The target is a phage tail assembly chaperone from Stutzerimonas, and the binder is a nanobody.

Target sequence: MTTKKAAIDKPFNLADFFTVPVAQAGKPLPLKKPDGTETEYHLMVLGVDAPAARQALLAVQRLFRDERNDKMTDDEKQAIAERASLQYRTALVAGWNLPIEFNKEAVGDLLTNNPGLSLEIEQFSGDRTRFFASTLAA

Starting design: QVQLVETGGGLVQPGGSLRLSCTASGFSFRLFDSTWYRQAPGKQRELVAVIDAINDETNYTDSVRGRFTISRDNTKNMVYLQMNSLKPEDTAVYYCNVPYGTSWGQGTQVTVSS

Computed backbone of the complex, before any changes:
């Protein structure tokens, strides 16, 4: 039997309950090809508790609340909703291990052309159980 | 395309409870206020409840205040309406919507009868 039962006797550490530093550092979200094939690639995604993620959320919410107009057509409303979602989700991606230089324009292109991934980024960022369980690929 | 789907309606006795759910594709409930409306036969659609996207503040029409609760789960991209102490006058088709929503969904029927 391991002596790791002694780990229960460790001094209390308040930082064990912190989420902000981990959320700001980000966690890997594995990329798959459209056919479901696993790859060695991942995006680094901020958690919702990250200061940068919170600032992006508030900025998008305020910007698109200010664009509200009673006379908008359905097509205009749809375009705004899609643009707001893209802006927020692009801000959640803080890096990647792709063999090209990280840049936000390329993130925007990826999410525009992969709506499933776009949605998954936001879901991963906001699912604290999944997010904090995620680890870098070994 | 933004698509809204309401579920959870049904037949219930007065005093009963139901929980309605709203899901969306192509849309993030985290970004925008969410609302529930209802439409009884022969009546106009009326606002029931709203939840503010920024601070989660809620507001209700007077006839449901204290009995209904709007909430959301941004992890699941869902908005809910918990309906308690249901009355026959709550009988209606219930719809969710958002400020930039396009078409109404089909709604979910709630029928309260003895």

All structures here, and every gain, loss or tie, are computed estimates rather than measurements. Residues are numbered sequentially along each chain, not by an antibody scheme.

The nanobody starts out on a helical face of the target. In CDR1, L31 rests against target V60, A84, S85 and Y88, while S28 and R30 make polar contacts with target E122. CDR2 meets target Q61 and R65, and Y100 of CDR3 lies across the patch around target F64. Each step is compared with the baseline, the best design so far.

## Step 1: R30Y, I54T

Binder R30 touches target L57 and Y88, with a salt bridge to E122 and a backbone hydrogen bond to Q61. I54, in CDR2, leans on target Q61 and R65.

The variant scores far below the baseline and is dropped. It has no reliable pose, so its contacts cannot be read. Losing arginine's charge and flexibility or isoleucine's hydrophobic surface could be responsible.

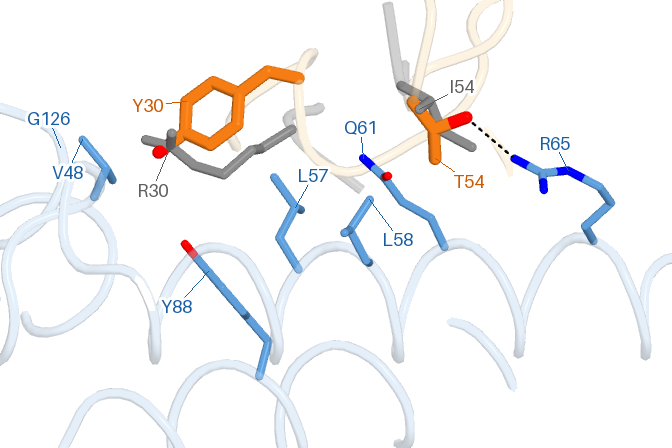
R30Y and I54T near target L57, Q61, R65 and Y88, with old side chains gray, new ones orange and target residues blue. The close-ups each come from a single predicted structure, whose polar contacts are dashed; the description keeps to bonds found in a majority of the models.

## Step 2: L31I, S34M

Both swaps are in CDR1. L31 sits among target V60, A84, S85 and Y88, whereas S34 has no lasting contact with the target.

Predicted binding is much stronger, and both swaps enter the baseline. I31 trades target S85 for F64 and adds a backbone hydrogen bond to Q61, while M34 stays off the interface. Binder F29 and R30 gain backbone hydrogen bonds to target E122, though R30 loses its bond to Q61. The β-branched isoleucine may seat the loop better on this hydrophobic patch, but M34 could also contribute indirectly.

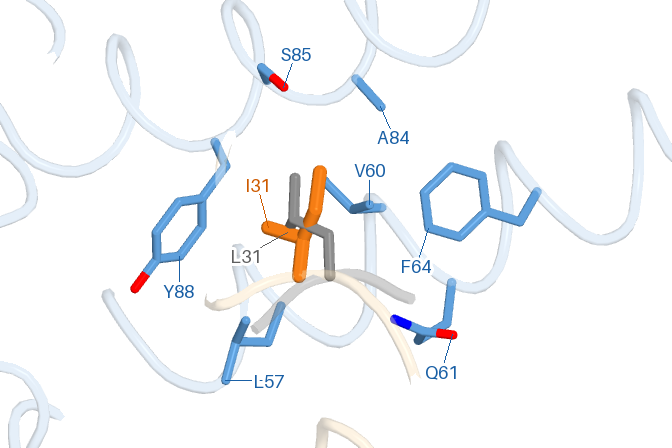
L31I among target V60, Q61, F64, A84 and Y88.

## Step 3: F27M, I31F, I54V, G101M

F27 grazes target S85 and R89, and G101 grazes K77. I31 occupies the hydrophobic patch, and I54 now touches target L57, L58 and Q61.

The modelled interaction gets weaker, so the baseline stands. F31 reaches target L57, A81 and S85 as well, V54 moves to F64 and R68, M27 skims L119, and M101 holds no contact. The shifted pose gains salt bridges but loses the backbone bonds from binder S28 and F29 to target S85 and E122. The bulky ring at 31 may be displacing CDR1.

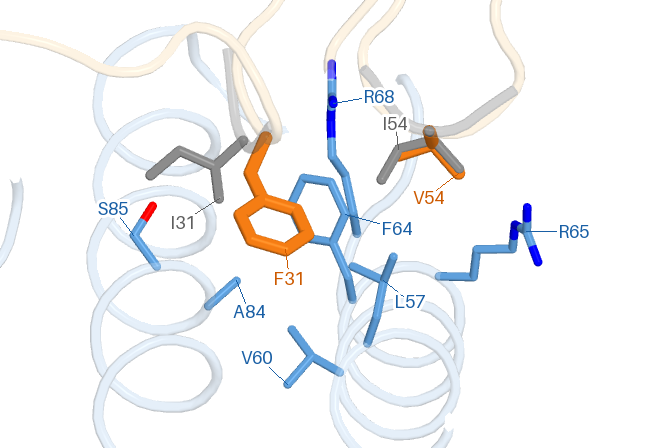
I31F and I54V near target V60, F64, R68 and A84, with the old binder laid onto the new pose.

## Step 4: R30Y, F32W

R30 lies against target L57 and Y88, its backbone bonded to E122. F32 touches target F64 and A81.

Predicted binding is far weaker, and neither swap is kept. No dependable pose emerges. Larger rings may crowd CDR1, and the recurrence of R30Y from step 1 casts suspicion on the tyrosine without isolating it.

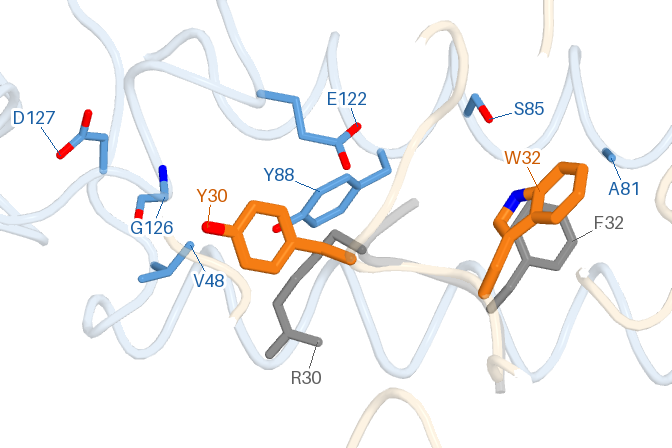
R30Y and F32W beside target A81, S85, Y88 and E122.

## Step 5: S28A, P99R

S28 rests on target S85, bonds to it through the backbone, and also hydrogen-bonds to E122. P99, in CDR3, has no stable contact in this baseline.

The pair scores far below the baseline and is set aside. A28 keeps the S85 contacts but has no hydroxyl for E122, and R99 only brushes target F64. Binder Y100 loses its hold on target M72 and I80. These losses may matter in this background, but neither swap can be blamed alone.

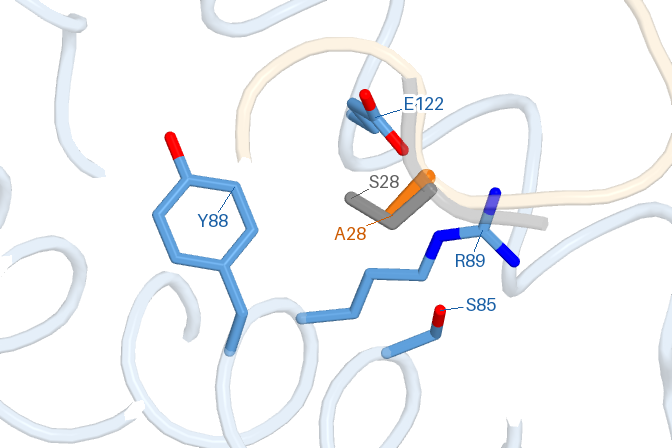
S28A with target S85, Y88, R89 and E122.

## Step 6: F27W, F29W, I54V, Y100I

F27 lightly touches target S85 and R89, the F29 backbone bonds to E122, and I54 meets L57, L58 and Q61. Y100 covers target F64, M72, K77 and I80 and hydrogen-bonds to the F64 backbone.

The modelled interaction gets much weaker, leaving the baseline unchanged. The variant cannot be placed with confidence. The tryptophans may be too large for CDR1, though four simultaneous swaps leave the cause open.

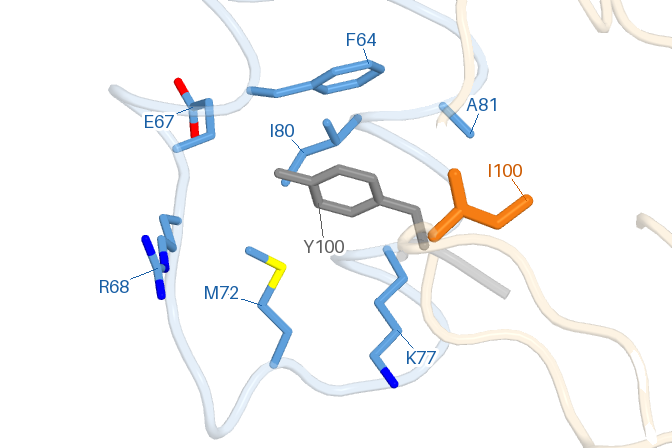
Y100I near target F64, M72, K77 and I80, with the variant laid onto the earlier design's pose.

## Step 7: S28A, D52E, N55D, Y100I

S28 contacts target S85 and E122, and Y100 covers the F64 patch. In CDR2, D52 has no persistent partner, while N55 hydrogen-bonds to target R54.

This set scores above the baseline, and all four swaps carry forward. D55 forms a salt bridge with target R54, and A28 fits against S85 and R89. I100 touches target Q78 and A81, with a backbone-to-backbone bond to Q78, while E52 remains unengaged. The new charge pair is a plausible contributor. S28A and Y100I both appeared in rejected variants, so their value cannot be read from those results alone.

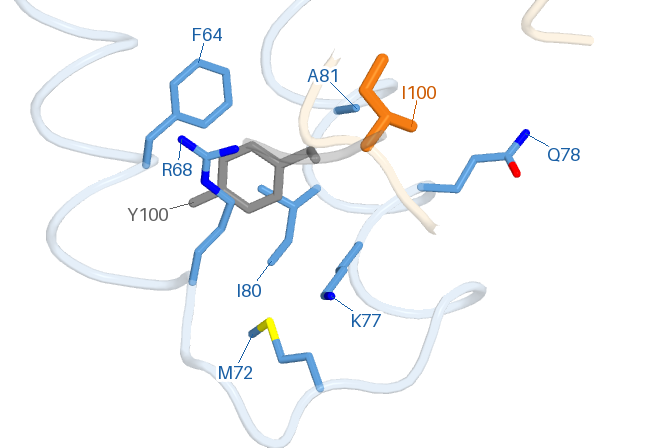
Y100I beside target F64, K77, Q78 and A81.

## Step 8: I31T, F32L

I31 nestles among target L57, V60, F64, A84 and Y88, with its backbone bonded to Q61. F32 adjoins target F64 and A81.

Predicted binding becomes far weaker, and the swaps are discarded. There is no trustworthy pose to inspect. A smaller, polar threonine probably suits this greasy patch poorly, and leucine may fit differently from the ring it replaces.

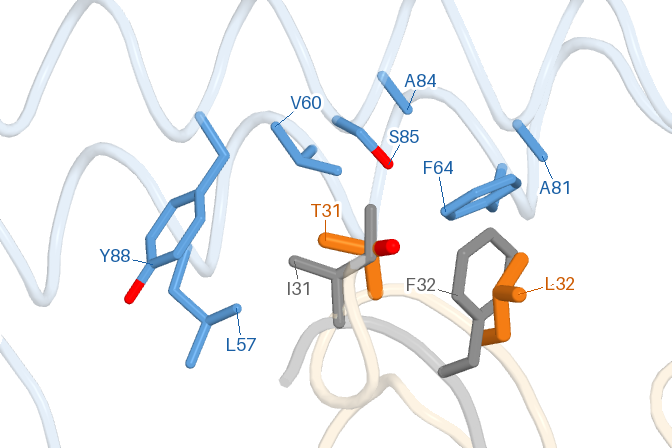
I31T and F32L among target L57, V60, F64, A81 and Y88.

## Step 9: A28P, R30K

A28 touches target S85 and R89, with a backbone bond to S85. R30 lies on target Y88 and E122, with a backbone bond to E122.

The result scores far below the baseline, has no settled pose, and is dropped. Proline lacks the backbone NH and restricts loop shape, which could disrupt these bonds. Lysine keeps the charge but loses arginine's flat guanidinium group, which might also matter.

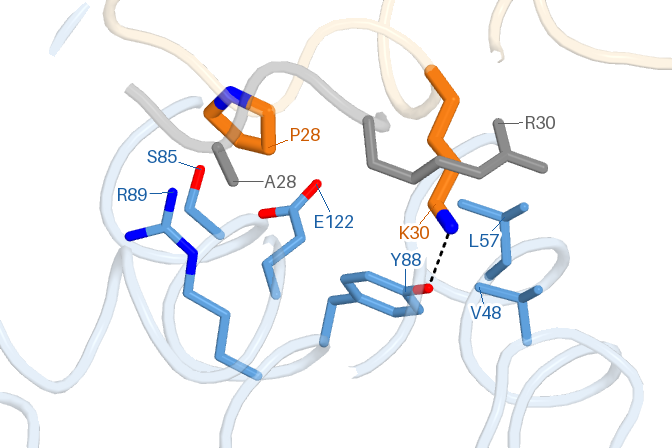
A28P and R30K near target S85, Y88, R89 and E122.

## Step 10: F32M

The only swap replaces the CDR1 ring that rests on target F64 and A81.

Predicted binding is about the same, and the baseline keeps F32. M32 touches the same residues, while binder I100 exchanges target A81 for F64, K77 and I80. A flexible hydrophobic side chain seems able to stand in for the aromatic one.

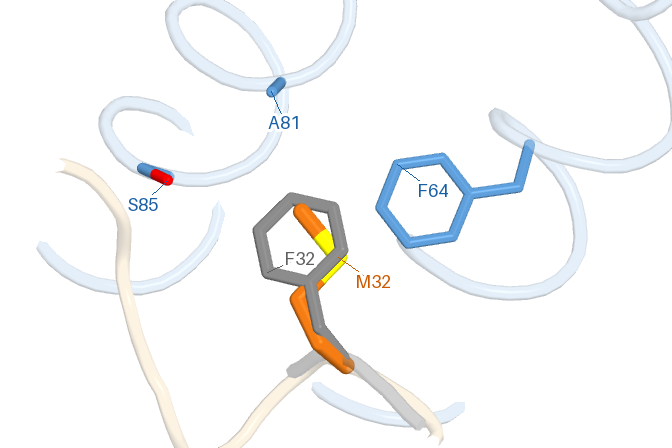
F32M with target F64, A81 and S85.

## Step 11: R30S, A53G, I54L, T102S

R30 contacts target Y88 and E122. I54 presses on target L57 and Q61, which A53 merely grazes, and T102 has no regular contact.

The modelled interaction gets far weaker, and nothing carries forward. The pose is too uncertain to interpret. Every variant lacking R30 has fared this way, which suggests that the arginine matters, although other swaps always accompany its removal.

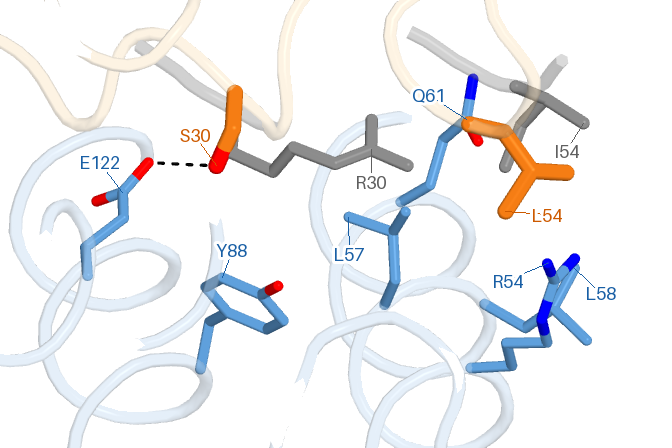
R30S and I54L near target L57, Q61, Y88 and E122.

## Step 12: F29V

F29, in CDR1, engages the target only through a backbone hydrogen bond to E122.

This single swap scores far below the baseline and is rejected. No reliable pose remains, and the old side chain's lack of target contacts leaves that unexplained. The ring may support the loop from within, holding its backbone toward target E122.

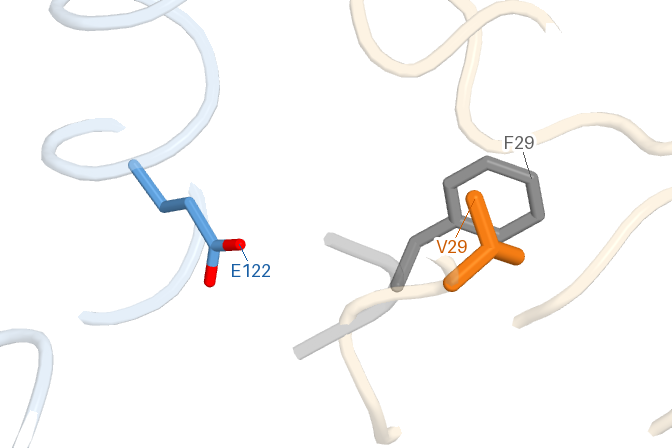
F29V beside target E122.

## Step 13: P99R

In the current baseline, P99 of CDR3 makes a backbone hydrogen bond to target R68.

Predicted binding is stronger, and R99 joins the baseline. It sits near target R68, a pairing of like charges that does not explain the gain. Nearby, binder G101 gains a backbone bond to target K77 and T102 settles against it, while binder I54 regains target L58. Removing proline may let CDR3 rearrange. The same swap was part of the rejected pair in step 5, so its effect appears to depend on the surrounding sequence.

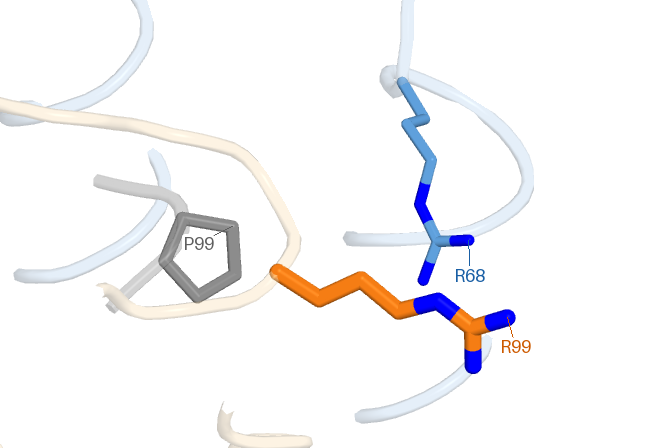
P99R beside target R68.

## Step 14: F27V, D55G

The F27 backbone bonds to target R89, and D55 holds the salt bridge with target R54.

The variant scores about level with the baseline, which stays in place. V27 keeps the backbone bond and touches target A81, and binder Q1 gains a backbone bond to target E82. G55 loses the salt bridge. Either the gains offset that loss or the bridge contributes little.

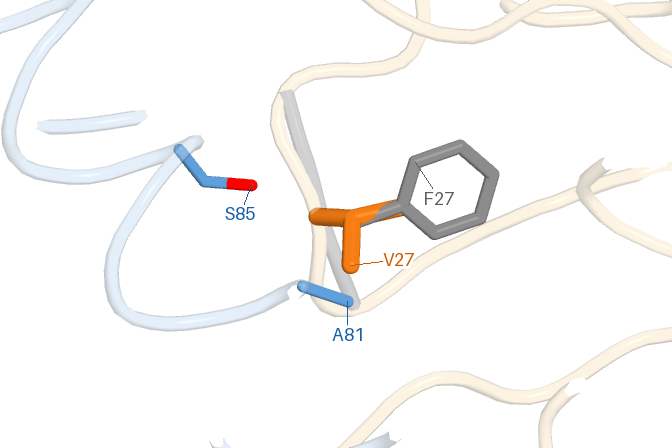
F27V near target A81 and S85.

## Step 15: F27I, D56G

F27 again starts with its backbone bond to target R89. D56, in CDR2, has no consistent contact.

The modelled interaction gets stronger, and both swaps are kept. I27 preserves the bond, and G56 stays clear of the target. Binder Q1 bonds to target E82, R30 moves from target Y88 to V48, and G101 loses its bond to K77. Contacts at the swapped positions do not explain the gain, which may come from altered loop shape or the removal of a negative charge.

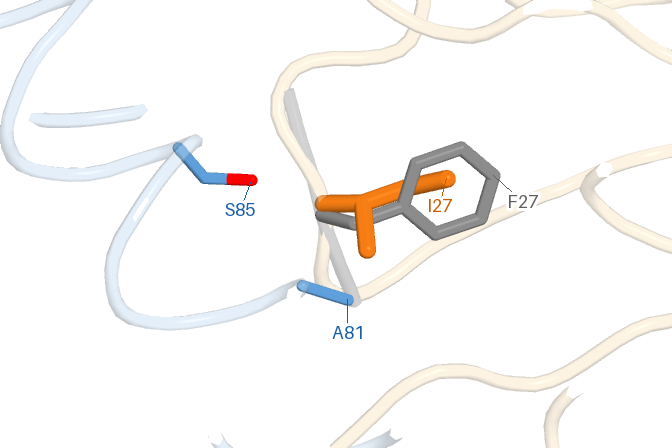
F27I near target A81 and S85.

## Step 16: I27K, A28N

I27 bonds through its backbone to target R89. A28 does so to target S85 and sits against both residues.

Predicted binding is much weaker, and the baseline is retained. The variant finds no convincing pose. Lysine may be repelled by target R89, and asparagine may be too large for the space alanine fills.

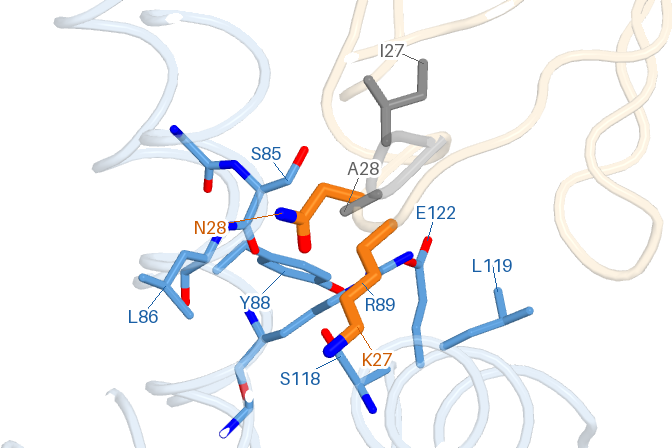
I27K and A28N near target S85, Y88, R89 and E122, with the variant laid onto the earlier design's pose.

## The final design

The best design comes from step 15 and scores far above the start, with a confidently predicted interface. It carries F27I, S28A, L31I, S34M, D52E, N55D, D56G, P99R and Y100I.

Final sequence: QVQLVETGGGLVQPGGSLRLSCTASGIAFRIFDMTWYRQAPGKQRELVAVIEAIDGETNYTDSVRGRFTISRDNTKNMVYLQMNSLKPEDTAVYYCNVRIGTSWGQGTQVTVSS

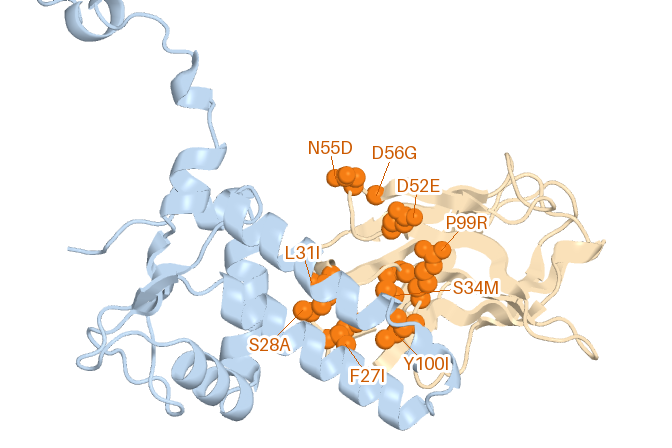
The whole final complex, with the target pale blue, the binder pale orange and side chains that differ from the start as orange spheres.

## What this target wants

The predictions favor an interface led by CDR1, with the backbone of binder residues 27 to 31 hydrogen-bonded to target R89, S85, E122 and Q61. The preferred loop has a hydrophobic residue at 27, a small one at 28, phenylalanine at 29 and arginine at 30. Isoleucine at 31 fills the patch formed by target L57, V60, F64, A84 and Y88, and either phenylalanine or methionine serves at 32.

Around this core, the best-scoring design places I54 on target L57, L58 and Q61, and I100 on target F64 and A81. An acidic residue at 55 pairs with target R54 but may be dispensable. Arginine is favored over proline at 99 in the later background.

The clearest thing to avoid is shrinking binder F29 to valine, even though its ring shows no target contact. The predictions also disfavor replacing R30, putting phenylalanine or threonine at 31, adding tryptophan to CDR1, and using lysine at 27 or proline or asparagine at 28, although these warnings all rest on swaps made in combination.